Antibody variants against a cyclophilin TM1367-like domain

The binder, an antibody Fv, covers a patch of beta strands and neighbouring loops on a cyclophilin TM1367-like domain-containing protein from unclassified Nitrososphaerota. The strands present methionines, phenylalanines and other mostly nonpolar side chains, while the loops mix small nonpolar residues with lysines and glutamates.

Target sequence: MSAGSVSKVDLVLSLKGKALLNLELKRHLAPKTVGVIIRSLPLEGNAHMMGVSIAFMDTNLNAGGEKLRTQFKKGDVGFMASNSSICFFFEDVSAAKSMTLIGKITSNLDAVKEVKPGDIFSIIQAGT

Starting design: VH: QVQLQESGPGLVKPSETLSLTCTVSGFSVSRYSVHWVRQAPGKGLEWLGVIYSEIFEVYNTPFTSRLTISVDTSKNQFSLKLSSVTAADTAVYYCARLTIREGMHWGQGTLVTVSS VL: EIVLTQSPDFQSVTPKEKVTITCRASQSVDSYLHWYQQKPDQSPKLLIKHASELASGIPSRFSGSGSGTDFTLTINSLEAEDAATYYCQQIRQSLQTFGQGTKLEIK

Here is the predicted structure of the unmutated complex.
Amino acid sequence: MSAGSVSKVDLVLSLKGKALLNLELKRHLAPKTVGVIIRSLPLEGNAHMMGVSIAFMDTNLNAGGEKLRTQFKKGDVGFMASNSSICFFFEDVSAAKSMTLIGKITSNLDAVKEVKPGDIFSIIQAGT
Amino acid sequence: QVQLQESGPGLVKPSETLSLTCTVSGFSVSRYSVHWVRQAPGKGLEWLGVIYSEIFEVYNTPFTSRLTISVDTSKNQFSLKLSSVTAADTAVYYCARLTIREGMHWGQGTLVTVSS
Amino acid sequence: EIVLTQSPDFQSVTPKEKVTITCRASQSVDSYLHWYQQKPDQSPKLLIKHASELASGIPSRFSGSGSGTDFTLTINSLEAEDAATYYCQQIRQSLQTFGQGTKLEIK
Repeated sequence: MSAGSVSKVDLVLSLKGKALLNLELKRHLAPKTVGVIIRSLPLEGNAHMMGVSIAFMDTNLNAGGEKLRTQFKKGDVGFMASNSSICFFFEDVSAAKSMTLIGKITSNLDAVKEVKPGDIFSIIQAGT
Repeated sequence: QVQLQESGPGLVKPSETLSLTCTVSGFSVSRYSVHWVRQAPGKGLEWLGVIYSEIFEVYNTPFTSRLTISVDTSKNQFSLKLSSVTAADTAVYYCARLTIREGMHWGQGTLVTVSS
Repeated sequence: EIVLTQSPDFQSVTPKEKVTITCRASQSVDSYLHWYQQKPDQSPKLLIKHASELASGIPSRFSGSGSGTDFTLTINSLEAEDAATYYCQQIRQSLQTFGQGTKLEIK
């Protein structure tokens, strides 16, 4: 074991108390943003969907952008500093605004089909 | 009740920029995607693009160099600008809200004619 | 880009007949396919969502089936008001597409 091994943090995104997605955040991608997220767990927020391509979770997090980019791959997890949203990508997309890449979805992406308008996402650290 | 209403000039000259506004009510523009679709007279539906708030835009491939879709959240309005128009851009233009569960909720559409 | 191909392009039909319209996708869209009806000078109207779910207010003579790449819209016992153009739409990708349309006319 190593103190440096805390560079990866496993989280669970849940919907109505049931696990929806497993996430792996990587501190080296965005140390400040990932740090803010981890210190603020558990998180809850309104779920938003753009088709089946992108999901967003509202947060009250206060974090600036880090290593901003506009291109994201299927399975990426991002953070949009301008509106404090955690973003989940289910296909390759380009964004109108740049976002911070913070990690990856590590579970089956088809689970996004369960999300409905008005749903509440929650995030907890895995194994808790 | 969800409502979308397109507006803009009915006539645009060739080579100029077509500009349309979609005014919405019954939902928060910051939480939903809005799409633009057009239909040339006697032709099928052609998807132009989508915007989610000020966050993401995706344009249909033929339009990537000419089309801009934007949103003004303070006015509950979406906008479409299509540059360098020709007669082939004559169509009824629709804005629509899409959700996973309910499909598209369409505006009434507005006819734009491109003519000298 | 996912291409949707409808069949037939046009059909002249008699009231009370059963009508079948197909939509074929160039790659899987799972069940993320909608059907719309459009009458002249009107906006499209949602008929079927997610391949097989009847939209609110739509008569039960309409039904949809399929998944993946092959989809069918069926009108049981056609009514005169069903004369219209019908479109499929995939929403599996953010870059969305419509079928070219199927026009039904009453004999």

Every structure and outcome here is computed by a model, and none comes from an assay. Residues are numbered sequentially along each chain rather than by an antibody convention.

In the starting model, heavy-chain Y52, I55 and F56 in CDR-H2 lie against the strands, heavy-chain R31 forms a salt bridge with target D58, and heavy-chain I100 rests on target M49, G51 and V52. Light-chain Y32 touches target V52 and K113, and light-chain S94 hydrogen bonds to target S53 and E91. Each variant is made from the best design so far and compared with it.

Variant 1. Model output for heavy-chain R to D at position 31 and S to E at position 33: greatly improved binding to the target. In CDR-H1, position 31 gives up its links to target H48 and D58 and settles against target P117. Heavy-chain S33 only grazes target M50, whereas the longer glutamate lies against it and hydrogen bonds to the backbone of target G51. The pose shifts, bringing heavy-chain V50 onto target M50 and heavy-chain F56 onto target M50 and M80. This new packing may outweigh the lost salt bridge, though neither mutation can be credited alone. Both are carried forward.

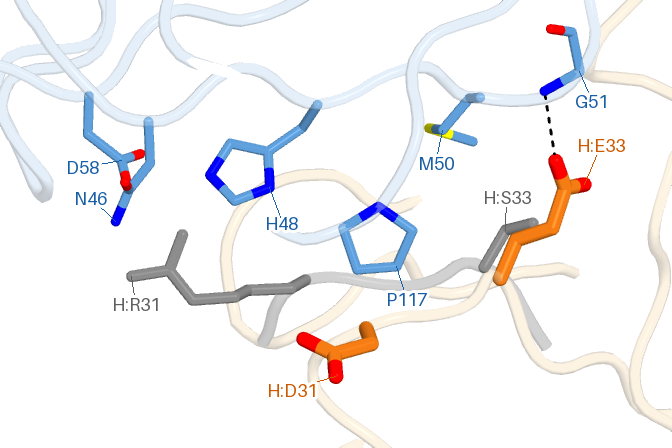
Heavy-chain R to D at position 31 and S to E at position 33 near target H48, M50, G51, D58 and P117, with old side chains gray, new ones orange and target residues blue. Each close-up shows one of several predicted models, with close polar atoms joined by dashes; a bond that most other predictions lack is treated as absent in the text.

Variant 2. When light-chain Y to F at position 32 and R to S at position 92 are applied, predicted binding weakens sharply. In CDR-L1, phenylalanine keeps the tyrosine's contact with target V52 and adds target K113. In CDR-L3, the short serine loses the hydrogen bonds that R92 makes to target S53 and the backbone of target F90. Heavy-chain E57 also loses its backbone hydrogen bond to target A96. These polar losses may explain the drop, and neither mutation is kept.

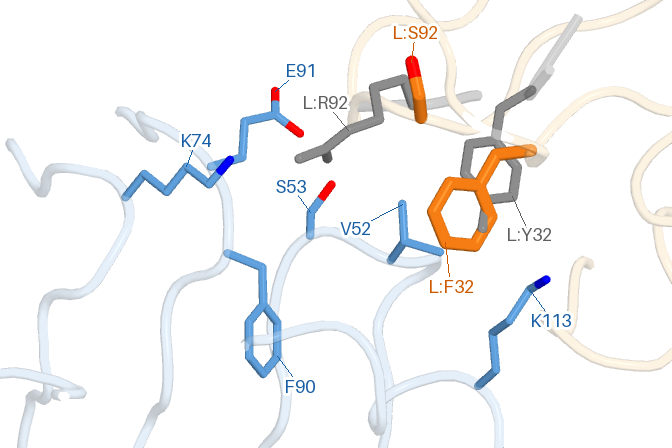
Light-chain Y to F at position 32 and R to S at position 92, with target V52, S53, F90 and K113.

Variant 3. With heavy-chain E to F at position 57 and light-chain Y to I at position 32, the binder is expected to bind the target less avidly. Heavy-chain E57 in CDR-H2 pairs its backbone with target A96 and lies against target K97, while phenylalanine only brushes that loop. The smaller light-chain isoleucine no longer reaches target V52. Either loss could be responsible, and the pair is dropped.

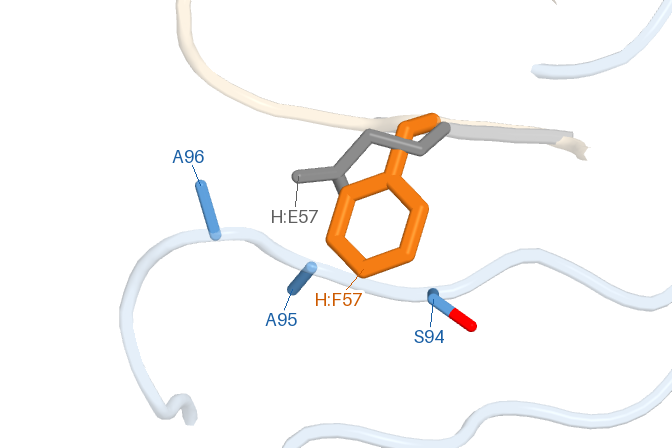
Heavy-chain E to F at position 57 beside target S94, A95 and A96, with the old binder laid onto the new pose.

Variant 4. Per the model, heavy-chain Y to H at position 52 probably enhances recognition of the target. Both rings sit against target H48 and M50. Histidine also touches target F56, and trades the tyrosine's hydrogen bond to target H48 for one to the backbone of target M49. Nearby, heavy-chain E57 gains a salt bridge with target K97. A smaller ring with its own polar atoms seems to help CDR-H2 seat on the strands. This becomes the best design so far.

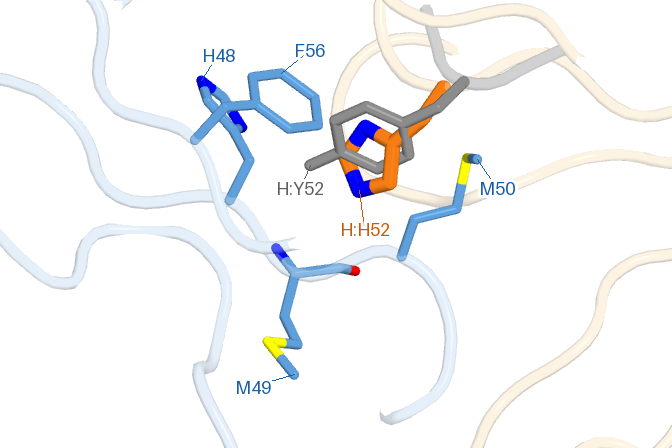
Heavy-chain Y to H at position 52 among target H48, M49, M50 and F56.

Variant 5. On this prediction, heavy-chain F to W at position 56 and light-chain R to Y at position 92 would make binding much weaker. Heavy-chain F56 occupies a nonpolar pocket lined by target M50, I54, F56, M80, C87, F89, A95 and M99, and light-chain R92 hydrogen bonds to the backbone of target F90. Tryptophan may be too bulky, or tyrosine may miss that bond, but the model cannot place this variant reliably enough to say. It is set aside.

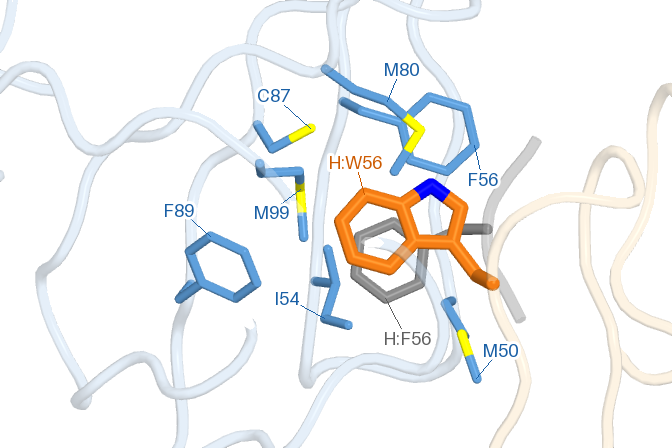
Heavy-chain F to W at position 56, with target M50, I54, F56, M80, C87, F89 and M99.

Variant 6. Model output for heavy-chain Y to F at position 59: impaired binding to the target. This CDR-H2 mutation removes only a hydroxyl group, and the ring rests on target A96 either way. The contacts do not explain the result. Tyrosine stays.

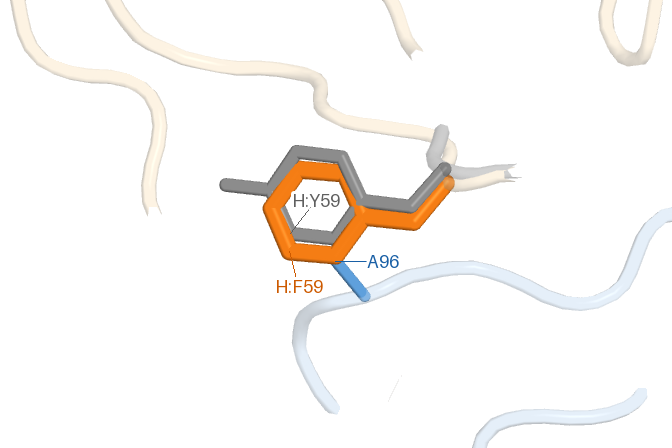
Heavy-chain Y to F at position 59 next to target A96.

Variant 7. When heavy-chain F to L at position 56 is applied, modelled binding should persist about unchanged. Leucine keeps target M50, I54 and F56 but falls short of the rest of the pocket. Its neighbours may compensate, as heavy-chain I55 gains a backbone hydrogen bond to target N83, and heavy-chain E57 and V58 settle against target K97 and V93. A smaller nonpolar residue appears to be tolerated but offers no advantage, so phenylalanine is retained.

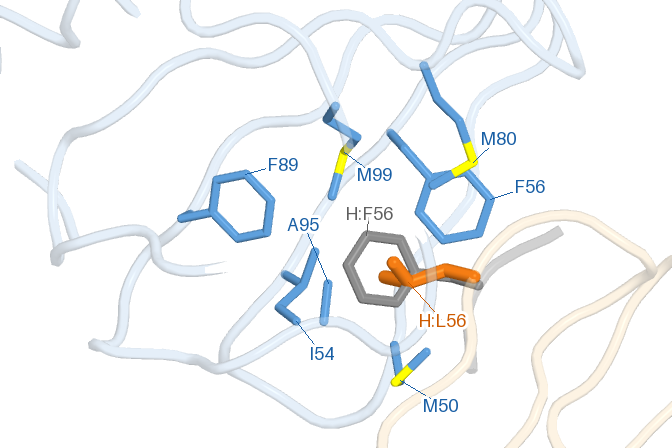
Heavy-chain F to L at position 56, with target M50, I54, F56, M80 and F89.

Variant 8. With heavy-chain Y to R at position 59 and R to K at position 101, the modelled binder may well bind the target far less avidly. Arginine only skims target A96, where the tyrosine ring rests. In CDR-H3, R101 forms a salt bridge with target E114, but lysine, shorter and without the forked guanidinium group, finds no lasting contact. The salt bridge between heavy-chain E57 and target K97 disappears too. The cost cannot be divided between the mutations, and neither is kept.

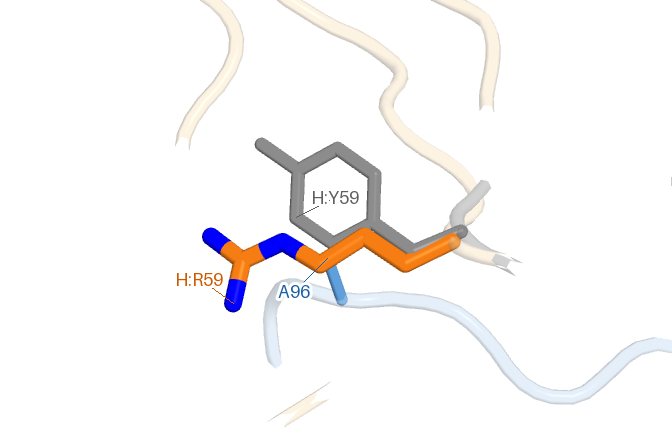
Heavy-chain Y to R at position 59 next to target A96.

Variant 9. Per the model, heavy-chain E to S at position 33 together with I to K at position 55 probably enhances recognition of the target. Returning to serine gives up the glutamate's packing with target M50 and its hydrogen bond to target G51. Lysine keeps the isoleucine's contacts with target F56 and N83, and adds a salt bridge with target D58 and a backbone hydrogen bond to target N83. Its nonpolar stem and charged tip plausibly suit this border between aromatic and acidic residues, although it is not tested alone. Both mutations enter the best design so far.

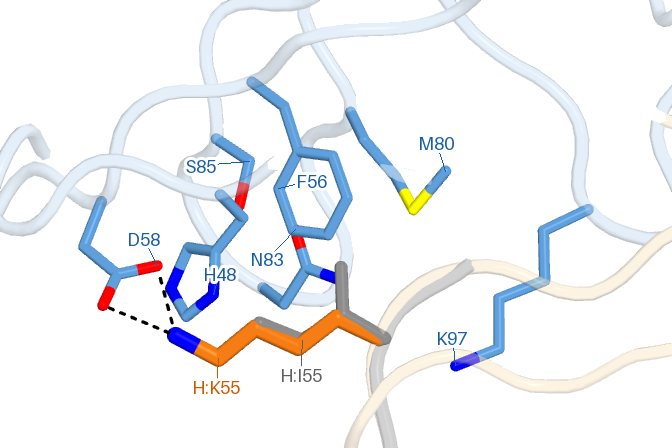
Heavy-chain I to K at position 55, with target H48, F56, D58 and N83.

Variant 10. On this prediction, heavy-chain E to Y at position 57 and light-chain S to K at position 94 would make binding far weaker. Tyrosine removes the charge that pairs with target K97, and lysine replaces a compact CDR-L3 serine that hydrogen bonds to target E91. A positive charge near that glutamate looks attractive, but there may be no room for a long side chain. No dependable pose emerges to settle the cause, and the variant is dropped.

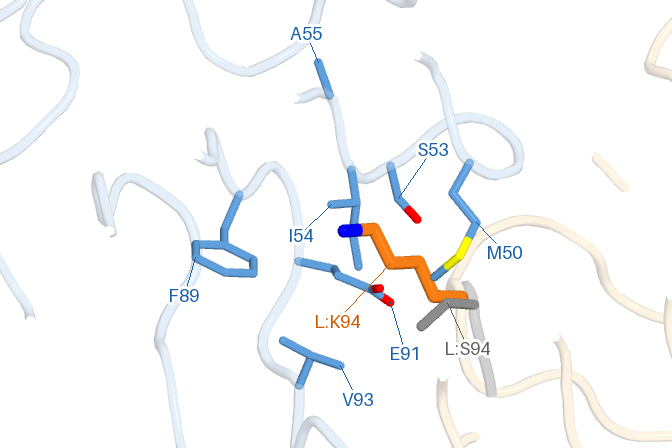
Light-chain S to K at position 94 near target S53, I54, F89 and E91, with the variant laid onto the earlier design's pose.

Variant 11. Model output for heavy-chain V to W at position 58: severely impaired binding to the target. This CDR-H2 valine touches target V93, while tryptophan also spreads over target M50, I54, S94 and A95. Meanwhile, heavy-chain F56 loses contact with target F89 and A95. The large ring seems to gain its contacts by disturbing its neighbour in the pocket. Valine stays.

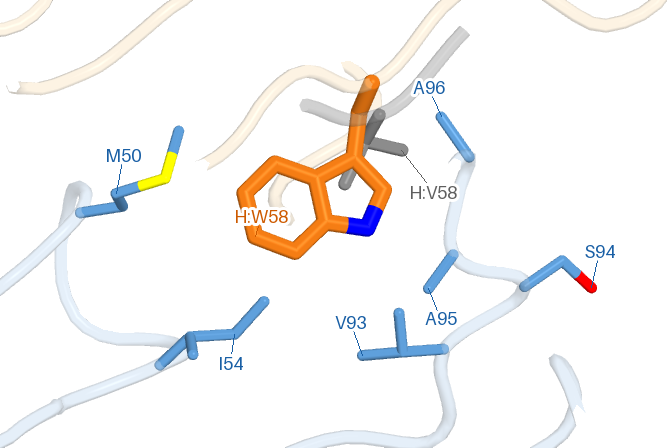
Heavy-chain V to W at position 58, with target M50, I54, V93, S94 and A95.

Variant 12. When heavy-chain H to T at position 52 and light-chain Y to F at position 32 are applied, contact with the target is expected to weaken greatly. The histidine hydrogen bonds to target H48 and lies against target H48, M50 and F56, while the tyrosine touches target V52 and V112. Threonine may lack the reach of a ring, and the tyrosine hydroxyl may matter, but the variant's placement is too uncertain to show new contacts. Neither mutation is kept.

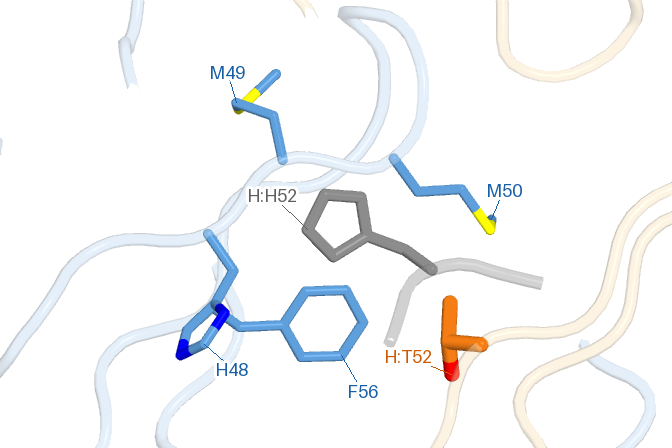
Heavy-chain H to T at position 52 among target H48, M49, M50 and F56.

Variant 13. With light-chain R to F at position 92, the modelled binder may well bind the target less avidly. Phenylalanine removes a positive charge close to target K74, but it cannot hydrogen bond to the backbone of target F90 and only grazes target V52 and S53. Heavy-chain V58 also parts from target V93. The arginine's hydrogen bond appears to be worth more than relief from the repulsion, and arginine is retained.

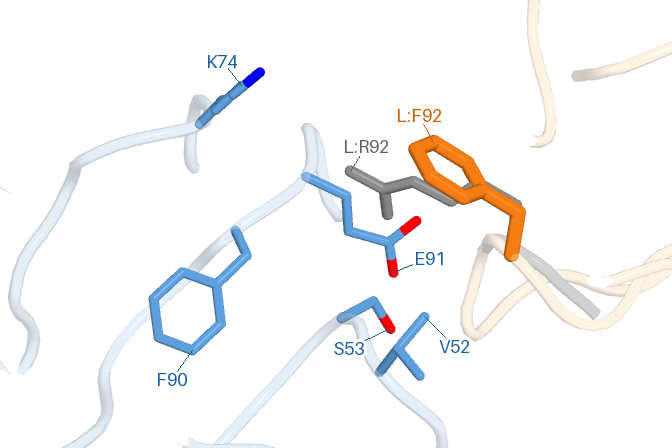
Light-chain R to F at position 92, with target V52, S53, K74 and F90.

Variant 14. Per the model, light-chain I to F at position 91 probably leaves recognition of the target intact. This CDR-L3 isoleucine hardly reaches target V52, whereas the larger ring rests on it, and light-chain R92 gains a backbone hydrogen bond to target S53. Why these additions bring no clear gain is not evident from the contacts. The mutation is not carried forward.

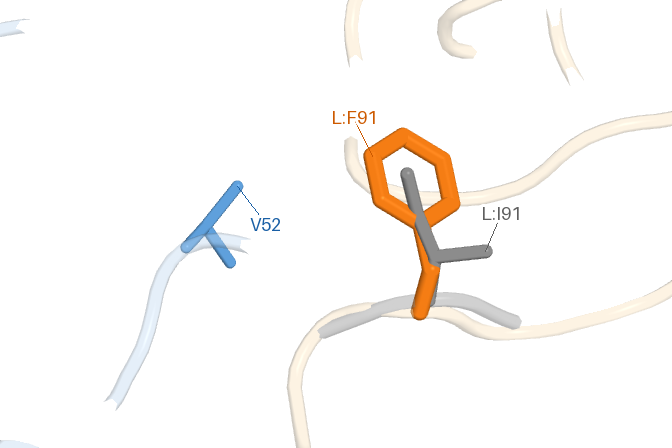
Light-chain I to F at position 91 beside target V52.

Variant 15. On this prediction, heavy-chain V to A at position 58 and light-chain R to E at position 92 would make binding much weaker. Alanine trims the side chain that meets target V93. Glutamate might complement target K74, but its side chain cannot donate the arginine's hydrogen bond to the backbone of target F90. Either loss is only a possible cause, since the model finds no trustworthy pose. The best design so far stands.

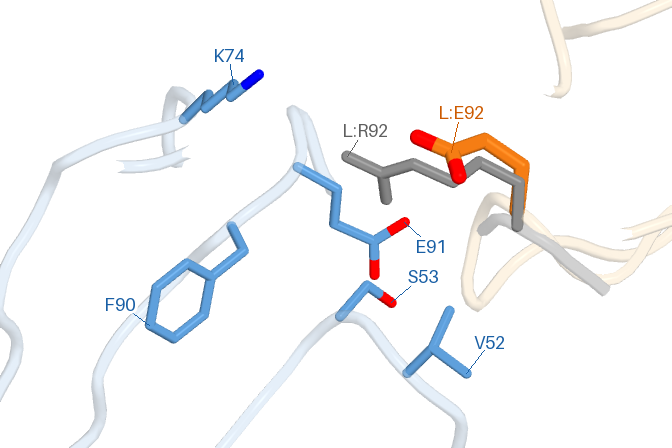
Light-chain R to E at position 92 near target K74, F90 and E91, with the variant laid onto the earlier design's pose.

Variant 16. Model output for light-chain Y to N at position 32 and S to E at position 94: greatly impaired binding to the target. Asparagine removes the ring that covers target V52 and V112, and glutamate puts a negative charge where serine hydrogen bonds to target E91. Lost packing, crowding and repulsion are all plausible, but the complex is too poorly defined to confirm them. Both mutations are dropped.

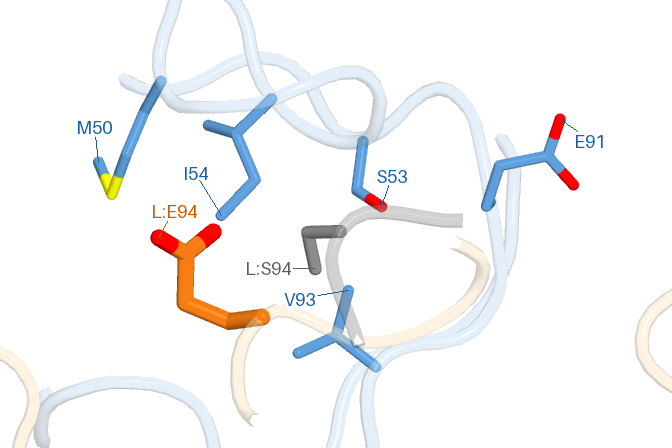
Light-chain S to E at position 94, with target S53, I54, E91 and V93.

Variant 17. When heavy-chain V to T at position 58 and I to V at position 100 are applied, predicted binding weakens sharply. The polar threonine exchanges packing against target V93 for a hydrogen bond to the backbone of target S94. In CDR-H3, valine keeps the isoleucine's contacts with target G51 and V52. Despite some gains elsewhere, heavy-chain H52, K55 and F56 lose their packing with target F56, N83 and C87, respectively. This suggests a less well seated CDR-H2, to which either mutation could contribute. Neither is kept.

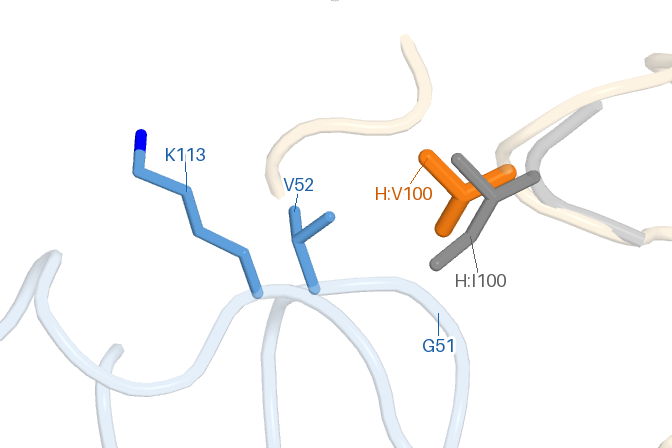
Heavy-chain I to V at position 100, with target G51, V52 and K113.

The best design overall is variant 9, which has a confidently modelled interface and is predicted to bind far better than the start. It carries heavy-chain R to D at position 31, Y to H at position 52 and I to K at position 55, with position 33 back at serine.

Final design: VH: QVQLQESGPGLVKPSETLSLTCTVSGFSVSDYSVHWVRQAPGKGLEWLGVIHSEKFEVYNTPFTSRLTISVDTSKNQFSLKLSSVTAADTAVYYCARLTIREGMHWGQGTLVTVSS VL: EIVLTQSPDFQSVTPKEKVTITCRASQSVDSYLHWYQQKPDQSPKLLIKHASELASGIPSRFSGSGSGTDFTLTINSLEAEDAATYYCQQIRQSLQTFGQGTKLEIK

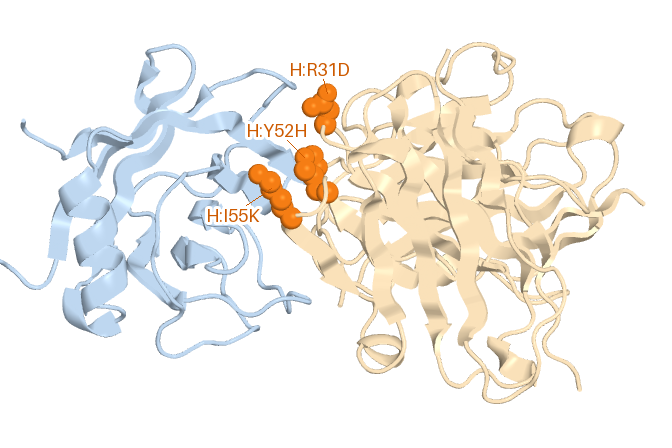
The whole final complex, with the target pale blue, the binder pale orange and the side chains that differ from the start as orange spheres.

The predictions favor an interface centred on CDR-H2. At heavy-chain position 52 they prefer histidine, a compact polar ring against target H48, M50 and F56. Heavy-chain position 56 suits phenylalanine or leucine in the nonpolar pocket, with a modest valine at 58 and tyrosine at 59. Around this core, the favored design pairs heavy-chain K55, E57 and R101 with target D58, K97 and E114, sets heavy-chain D31 against target P117, and covers target V52 with heavy-chain I100 and light-chain Y32. Light-chain S94 offers a small hydrogen bonding partner to target E91. Support for these surrounding residues comes from contacts and paired mutations, whereas the preference for light-chain R92, which reaches the backbone of target F90, also rests on a single mutation.

The predictions argue against bulk at heavy-chain position 58, against removing the hydroxyl of heavy-chain Y59, and against replacing light-chain R92 merely because it lies near a target lysine. More tentatively, they disfavor tryptophan at heavy-chain position 56, long charged side chains at light-chain position 94 and substitutes for light-chain Y32.